Side-chain replacements in a minibinder for a bacterial hydrolase

The target is a haloacid dehalogenase-like family hydrolase from Pseudomonas amygdali.

Target sequence: MSIKNAVRGSVRMSHVQAVIFDAFGTIIRIENARHPFRQLLKLGIAQGRRPRSDDASALMSHPWSLAQAADHFGIDVPPTELARIESELDAELAGVQPFTDALSCIEALQARGLKVAVCSNLARPYGAAVKRIFPGLESYGFSYEIGTLKPDRRISTMQC

Starting binder: MELELYIREAETFETERGKTPVAVLETDDGRYIVVIKNAETFNEELIKRFLVKFLGKPVEFKIV

Predicted complex (target, then binder):
Amino acid sequence: MSIKNAVRGSVRMSHVQAVIFDAFGTIIRIENARHPFRQLLKLGIAQGRRPRSDDASALMSHPWSLAQAADHFGIDVPPTELARIESELDAELAGVQPFTDALSCIEALQARGLKVAVCSNLARPYGAAVKRIFPGLESYGFSYEIGTLKPDRRISTMQC
Amino acid sequence: MELELYIREAETFETERGKTPVAVLETDDGRYIVVIKNAETFNEELIKRFLVKFLGKPVEFKIV
């Protein structure tokens, strides 16, 4: 991963003040996806909840835990099922790994005095994982904190 | 006062996973902000709202 490939034309590296990364797929990955929010929504379907086209965007635009998402969606989650799905979320988050080239790149950028930030569409638990693996960045722009009104729906909230 | 951010044509950012799209934003003082994004995940509104918080001023995107 080289910052020289990130600029072209008349753009000079000495004039770059900040670099902003997307999170999942760019600097961080999920090794063993469990899709805990999809499991929650599937439980709702089994109880007769009609899925909505904006379910994914709601998860990415509000700072909800799994339990808070269930409450908002009106999904009756028995305590044993909630514990199971939360365990699946914990297992998925435990399998989140940085890309090695991203670690090296961010270190090099910060050594040059550039500000490094993350800006990404994701649900709250995944933003916490990003901060855990990449602490000490200048800023974190997470959709669930910013409250975006127009998220990209092709980005699955339950994966990132 | 609104900050004007000029969107410049950008290439790709090379990673061990392949090339990732890059947007280069030029500020009024001739400095740059490099945005490395997944082509499938670009959200201009999210980036704009983040930049307002990051820069502390309203922003507007312009095409160069």
């Amino acid at each position: 991963m080289s910052i020289k490939n990130a600029v072209r034309g008349s753009v000079r590296m000495s004039h770059v003040q900040a670099v902003i990364f997307d999170a999942f797929g760019t600097i961080i990955r999920i090794e063993n996806a469990r899709h805990p929010f999809r499991q929650l929504l599937k439980l709702g379907i089994a109880q007769g909840r009609r899925p909505r086209s904006d379910d994914a965007s709601a998860l990415m635009s509000h700072p909800w835990s799994l339990a808070q998402a269930a409450d908002h969606f009106g999904i009756d989650v028995p305590p044993t099922e909630l514990a199971r799905i939360e365990s699946e979320l914990d297992a998925e988050l435990a399998g989140v790994q940085p890309f090695t080239d991203a670690l090296s790149c961010i270190e090099a950028l910060q050594a040059r005095g550039l500000k490094v930030a993350v800006c990404s569409n994701l649900a709250r638990p995944y933003g916490a994982a990003v901060k855990r693996i990449f602490p000490g960045l200048e800023s974190y722009g997470f959709s669930y904190e910013i409250g975006t009104l127009k998220p990209d729906r092709r980005i699955s909230t339950m994966q990132c | 006062m609104e900050l004007e951010l000029y969107i410049r044509e950008a290439e790709t950012f090379e990673t061990e996973r392949g090339k990732t799209p890059v947007a280069v934003l030029e500020t009024d003082d001739g400095r740059y902000i490099v945005v490395i994004k997944n082509a499938e995940t670009f959200n201009e509104e999210l980036i704009k709202r983040f930049l307002v918080k990051f820069l502390g001023k309203p922003v507007e995107f312009k095409i160069v």

Every structure and outcome here is a computed prediction, not an experimental measurement.

Problem 1. Would a mutant with isoleucine in place of Phe13 and glycine in place of Val35 outcompete the starting binder, our first baseline?

Solution. No, it is predicted to lose badly. In the binder's strands, Phe13 rests against the target's first three residues and Ala6, while Val35 meets target Ile20. The mutant cannot be placed reliably on the target. Lost nonpolar surface and a strand loosened by glycine could both contribute.

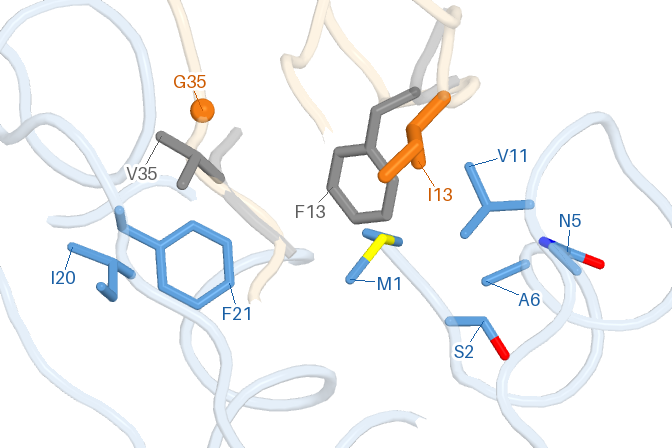
Isoleucine replaces Phe13 and glycine replaces Val35 near target Met1, Ala6 and Ile20, with old side chains gray, new ones orange and target residues blue. In every panel, a dashed line is a polar contact in that particular model; the description keeps to bonds found in a majority of the models.

Problem 2. Estimate whether proline in place of Val22, with methionine in place of Phe50, improves, impairs or maintains binding.

Solution. It likely maintains predicted binding, and the baseline stays. The binder shifts, and Pro22 reaches target Ile3. On the binder's helix, Met50 keeps target Ile20, Ala117, Cys119 and Gly141 but loses Ser139 and Ile146. Flexible, nonpolar methionine may be a passable substitute for the ring.

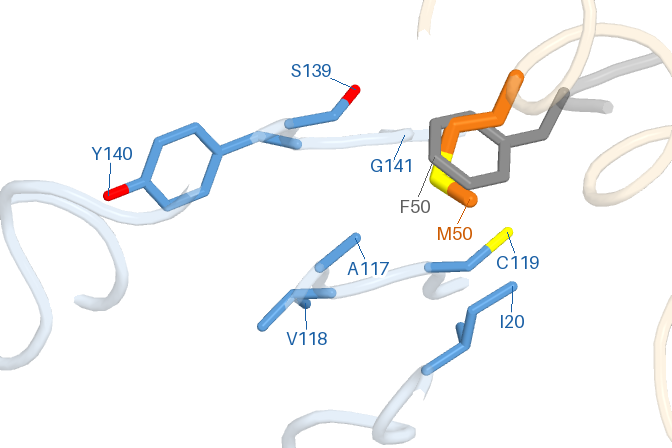
Methionine replaces Phe50 near target Ile20, Ala117 and Cys119.

Problem 3. Up, down or flat: how do methionine in place of Thr20 and phenylalanine in place of Lys37 affect predicted binding?

Solution. Up, and both enter the baseline. In the binder's second strand, Thr20 has no steady partner, whereas the longer Met20 reaches target Thr26. Phe37 only grazes target Asp22 and Thr26. The added packing may help, but neither replacement is tested alone.

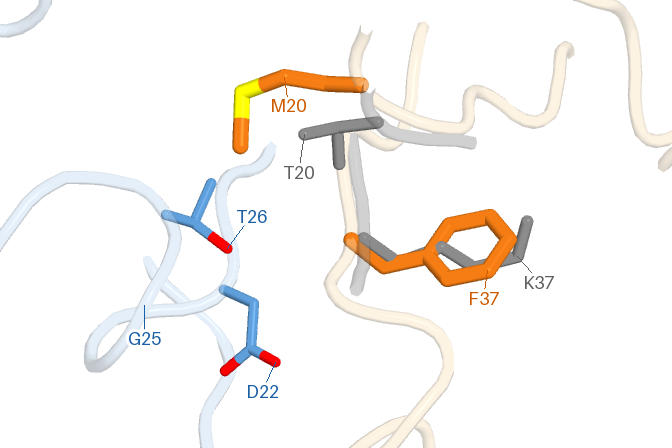
Methionine replaces Thr20 and phenylalanine replaces Lys37 near target Asp22 and Thr26.

Problem 4. With tyrosine in place of Thr15 and lysine in place of Phe42, do we lose affinity?

Solution. Yes, predicted affinity falls. Thr15 only brushes target Asp101, and Phe42 and both new loop residues have no steady hold on the target. The contacts leave this decline unexplained.

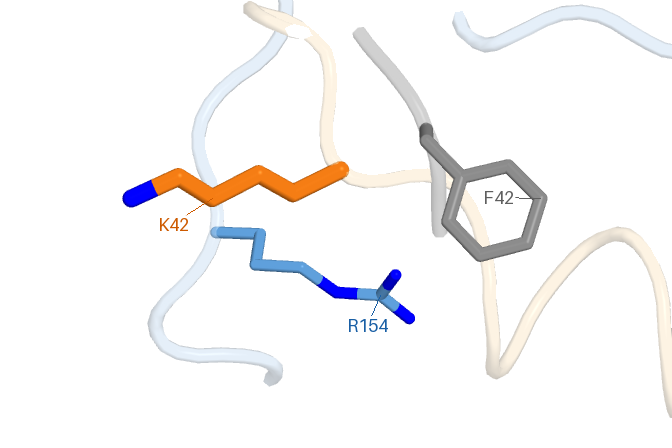
Lysine replaces Phe42 near target Arg154.

Problem 5. Would a mutant with leucine in place of both Ile33 and Asn43 outcompete the baseline?

Solution. No, it is expected to lose. Ile33, in the binder's third strand, touches target Gln17, Ala18 and Ile20; leucine keeps only Gln17. Isoleucine's branching near the backbone may fit this strand better, outweighing the loop's new packing of Leu43 against target Asn121.

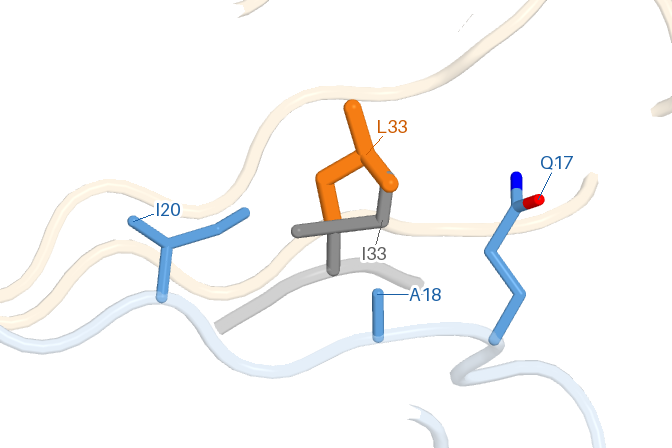
Leucine replaces Ile33 near target Gln17, Ala18 and Ile20.

Problem 6. Estimate the effect on binding of serine in place of Ala10 and glycine in place of Pro21.

Solution. Predicted binding improves, and both join the baseline. Neither strand position steadily touches the target before or after. Elsewhere, binder Val24 gains target Val7, binder Ile47 gains target Ile20, and the backbone of binder Asn38 hydrogen-bonds to target Asp22. The benefit may be indirect, through how the binder's sheet settles.

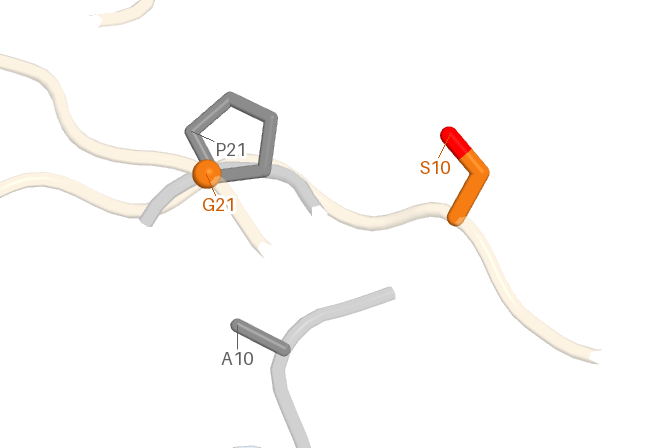
Serine replaces Ala10 and glycine replaces Pro21, with the old binder overlaid on the new pose.

Problem 7. Up, down or flat: where does predicted binding go with lysine in place of Arg17 and leucine in place of Phe50?

Solution. Sharply down. In the binder's loop, Lys17 preserves the contact with target Phe99 and the salt bridge to Asp101, but loses arginine's hydrogen bond to the Thr26 backbone. Leu50 retains only target Ile20 and Cys119, probably underfilling the space the ring occupies. Either loss could matter.

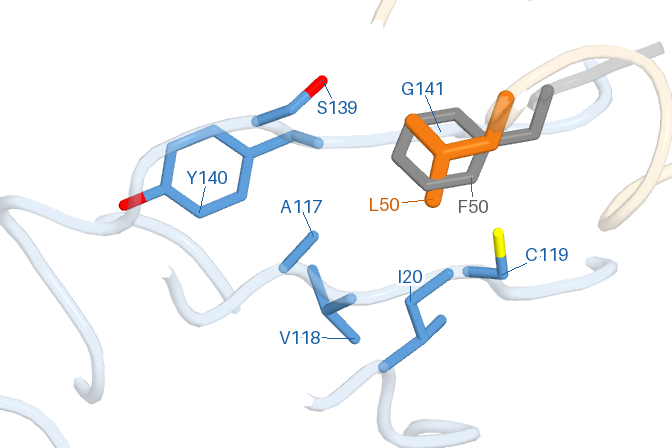
Leucine replaces Phe50 near target Ile20, Ala117 and Cys119.

Problem 8. If we put arginine in place of Val22, do we lose affinity?

Solution. No, we gain predicted affinity, and this mutant becomes the baseline. Valine, in the second strand, scarcely reaches target Ala6 and Val7. Arginine hydrogen-bonds to the target backbone at Ala6, Val7 and Arg8, so its length and hydrogen-bond donors probably explain the gain. Binder Ile7 also picks up target Thr157 and Met158, although binder Met20 leaves target Thr26.

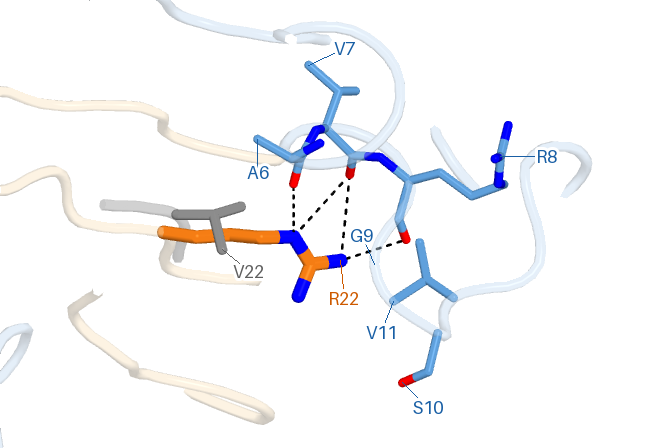
Arginine replaces Val22 near target Ala6, Val7 and Arg8.

Problem 9. Would a mutant with phenylalanine in place of Leu46 and alanine in place of Phe50 outcompete the baseline?

Solution. No, it is predicted to fall far behind. Phe46 trades target Ile146 and Thr148 for Leu149, and tiny Ala50 touches only target Cys119. A ring one helical turn away apparently cannot make up for the vacancy.

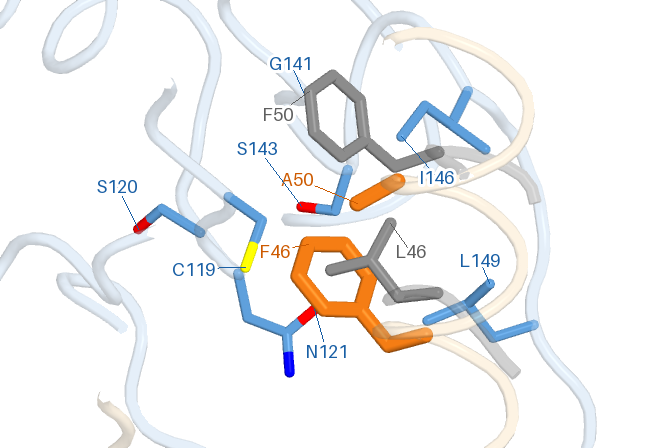
Phenylalanine replaces Leu46 and alanine replaces Phe50 near target Cys119, Ser143 and Ile146.

Problem 10. Estimate whether glutamine in place of Leu46 improves, impairs or maintains binding.

Solution. It likely impairs predicted binding. From the helix, leucine lies against target Cys119, Ser120, Asn121, Ser143, Ile146 and Thr148; glutamine keeps just Ser143. The side chains are similar in size, which suggests that this patch prefers nonpolar packing to an amide.

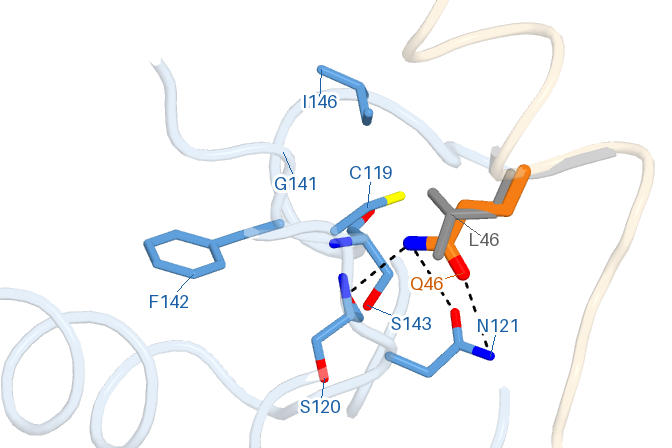
Glutamine replaces Leu46 near target Cys119, Ser143 and Ile146.

Problem 11. Up, down or flat: how do leucine in place of Phe13 and glycine in place of Ala39 affect predicted binding?

Solution. Down. Leu13 still meets target Met1 and Ala6, but Gly39 loses alanine's backbone hydrogen bond to target Gln159. Glycine may loosen this binder loop, though removing the ring at position 13 could also cost something.

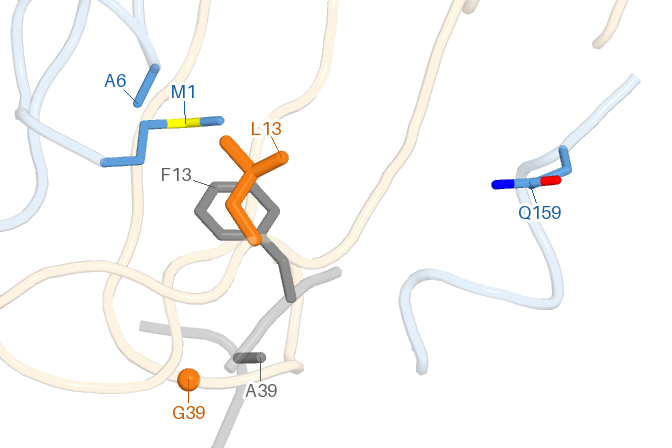
Leucine replaces Phe13 and glycine replaces Ala39 near target Met1, Ala6 and Gln159.

Problem 12. With histidine in place of Ile36 and valine in place of Phe61, do we lose affinity?

Solution. Yes, computed affinity drops. His36 preserves the strand's backbone pairing with target Ile20 and Asp22 and adds a hydrogen bond to the Ala6 backbone, but loses Val7. In the fourth strand, Val61 gives up phenylalanine's contact with target Met158. The new bond seems not to repay the lost nonpolar packing.

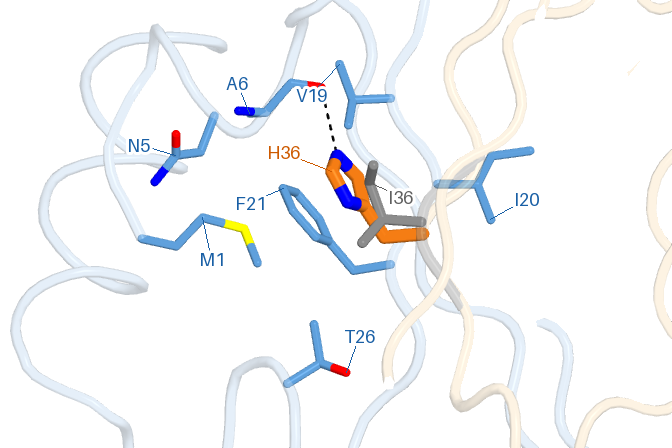
Histidine replaces Ile36 near target Ala6, Ile20 and Phe21.

Problem 13. Would a mutant with histidine in place of Phe42 and tyrosine in place of Phe50 outcompete the baseline?

Solution. No, it is expected to lose by a wide margin. Phe42 now leans on target Met158, which histidine only skims. Tyr50 keeps most of the ring's contacts and hydrogen-bonds to target Ser139. Burying a hydroxyl may be costly, but the contacts do not fully explain so large a decline.

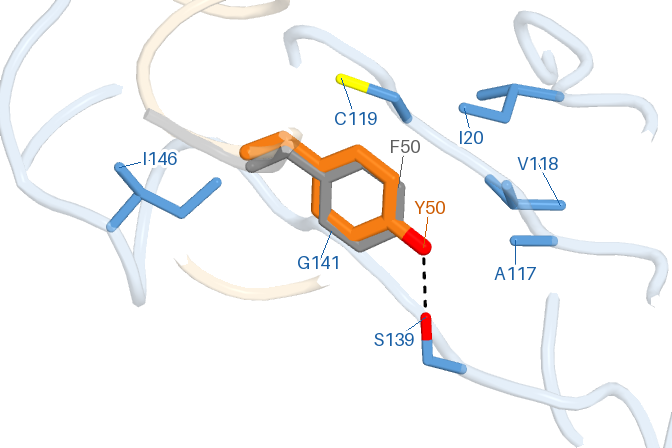
Tyrosine replaces Phe50 near target Ile20, Cys119 and Ser139.

Problem 14. Estimate the effect on binding of methionine in place of Phe54 and tyrosine in place of Phe61.

Solution. Predicted binding is impaired. On the helix, Phe54 covers target Ala18, Lys115, Glu138 and Ser139, all of which methionine leaves for Ile20. Tyr61 loses target Met158. Phenylalanine's flat, nonpolar ring may fit better at either site.

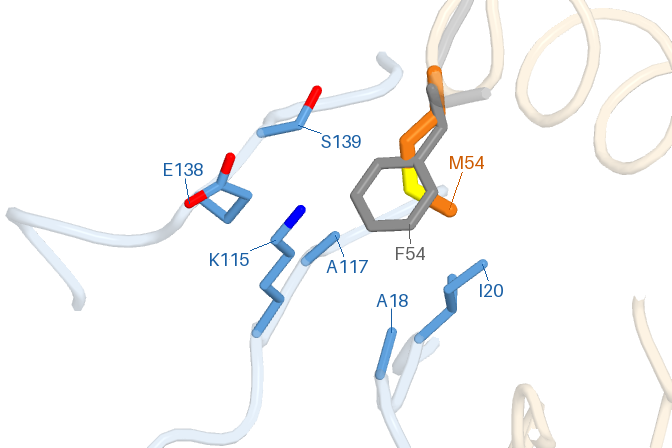
Methionine replaces Phe54 near target Ala18, Ile20 and Lys115.

Problem 15. Up, down or flat: how does lysine in place of Ile33 affect predicted binding?

Solution. Far down. Isoleucine's packing against target Gln17, Ala18 and Ile20 disappears as the binder shifts. Lysine instead lies along target His15 and Val16, with backbone bonding to Gln17. A charge is probably unwelcome beside the target's nonpolar Ala18 and Ile20.

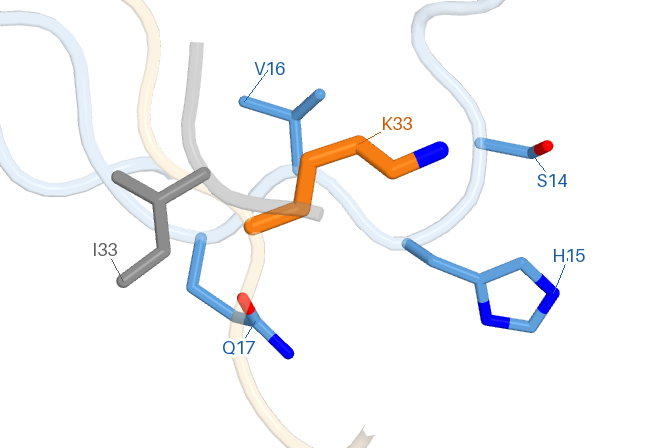
Lysine replaces Ile33 near target His15, Val16 and Gln17, with the old binder overlaid on the new pose.

Problem 16. With tyrosine in place of Phe42 and proline in place of Phe61, do we lose affinity?

Solution. Yes, modelled affinity falls. Both phenylalanines touch target Met158, and neither successor finds a steady partner. Losing this nonpolar cluster is a plausible cause, and proline may also distort the binder's fourth strand.

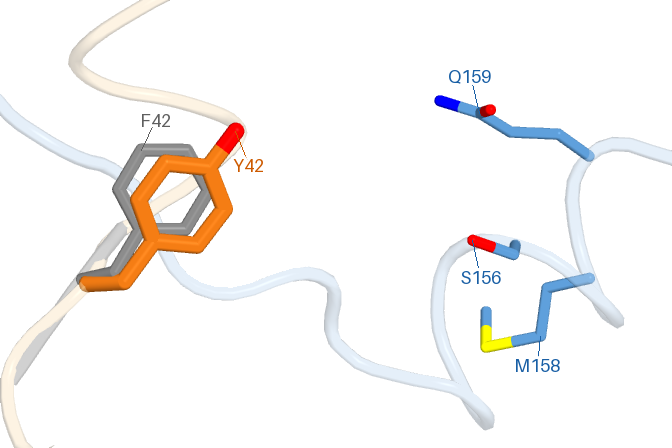
Tyrosine replaces Phe42 near target Ser156, Met158 and Gln159.

Problem 17. Would a mutant with tyrosine in place of Arg22 and valine in place of Ala39 outcompete the baseline?

Solution. No, it is predicted to lose. Tyr22 rests on target Ser10 without arginine's bonds to the target backbone, and Val39 loses the loop's bond to target Gln159. The missing hydrogen bonds at either position may be responsible.

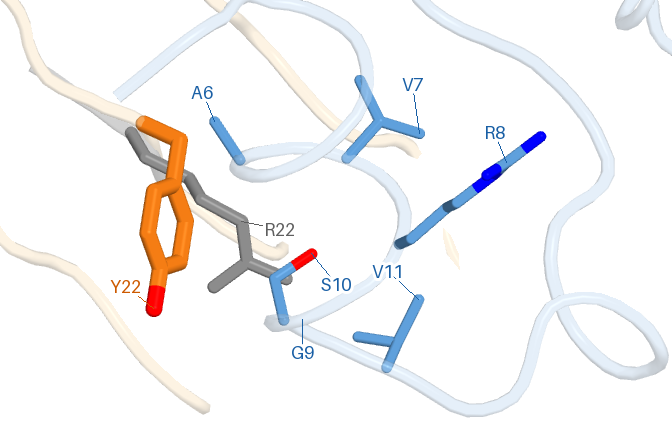
Tyrosine replaces Arg22 near target Ala6, Val7, Arg8 and Ser10.

Problem 18. Estimate whether tryptophan in place of Thr41, with aspartate in place of Ile47, improves, impairs or maintains binding.

Solution. It is expected to impair binding severely. Loop position 41 only grazes the target, at Asp22 before and Phe24 after. On the helix, Ile47 nestles against target Ile20, Cys119 and Met158, whereas aspartate holds none of them and the binder shifts. A carboxylate probably suits this nonpolar patch poorly.

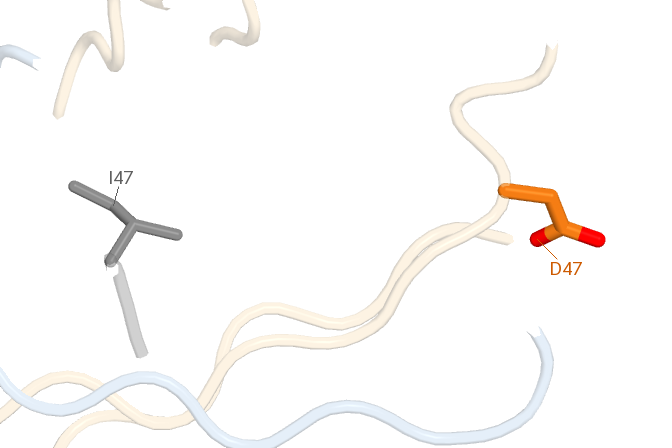
Aspartate replaces Ile47, with the old binder overlaid on the new pose.

The best design overall is the mutant from Problem 8, predicted to bind far better than the start. It carries serine in place of Ala10, methionine in place of Thr20, glycine in place of Pro21, arginine in place of Val22 and phenylalanine in place of Lys37.

Final binder: MELELYIRESETFETERGKMGRAVLETDDGRYIVVIFNAETFNEELIKRFLVKFLGKPVEFKIV

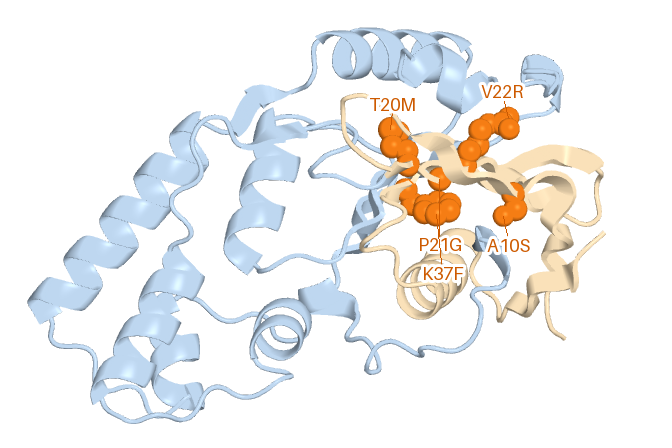
The final complex shows the target in pale blue, the binder in pale orange and side chains that differ from the start as orange spheres.

The predictions favor a binder whose third strand pairs, through Tyr32, Val34 and Ile36, with the target backbone between His15 and Asp22, and presents a branched, nonpolar Ile33. They favor a nonpolar helix face of Leu46, Ile47, Phe50 and Phe54 over the region around target Ile20 and Cys119. Around this core, binder Arg22 supplies hydrogen bonds to the target backbone, binder Arg17 pairs with target Asp101, and binder Phe42 and Phe61 meet target Met158.

Single replacements give the clearest guidance: choose arginine at binder position 22, and avoid lysine at 33 and glutamine at 46. Paired replacements more tentatively argue against charge at 47, glycine at 35, and giving up Ala39 or Phe61. At position 50, methionine may be tolerated, but the mutants carrying leucine, alanine or tyrosine all fare far worse, so the predictions favor keeping phenylalanine.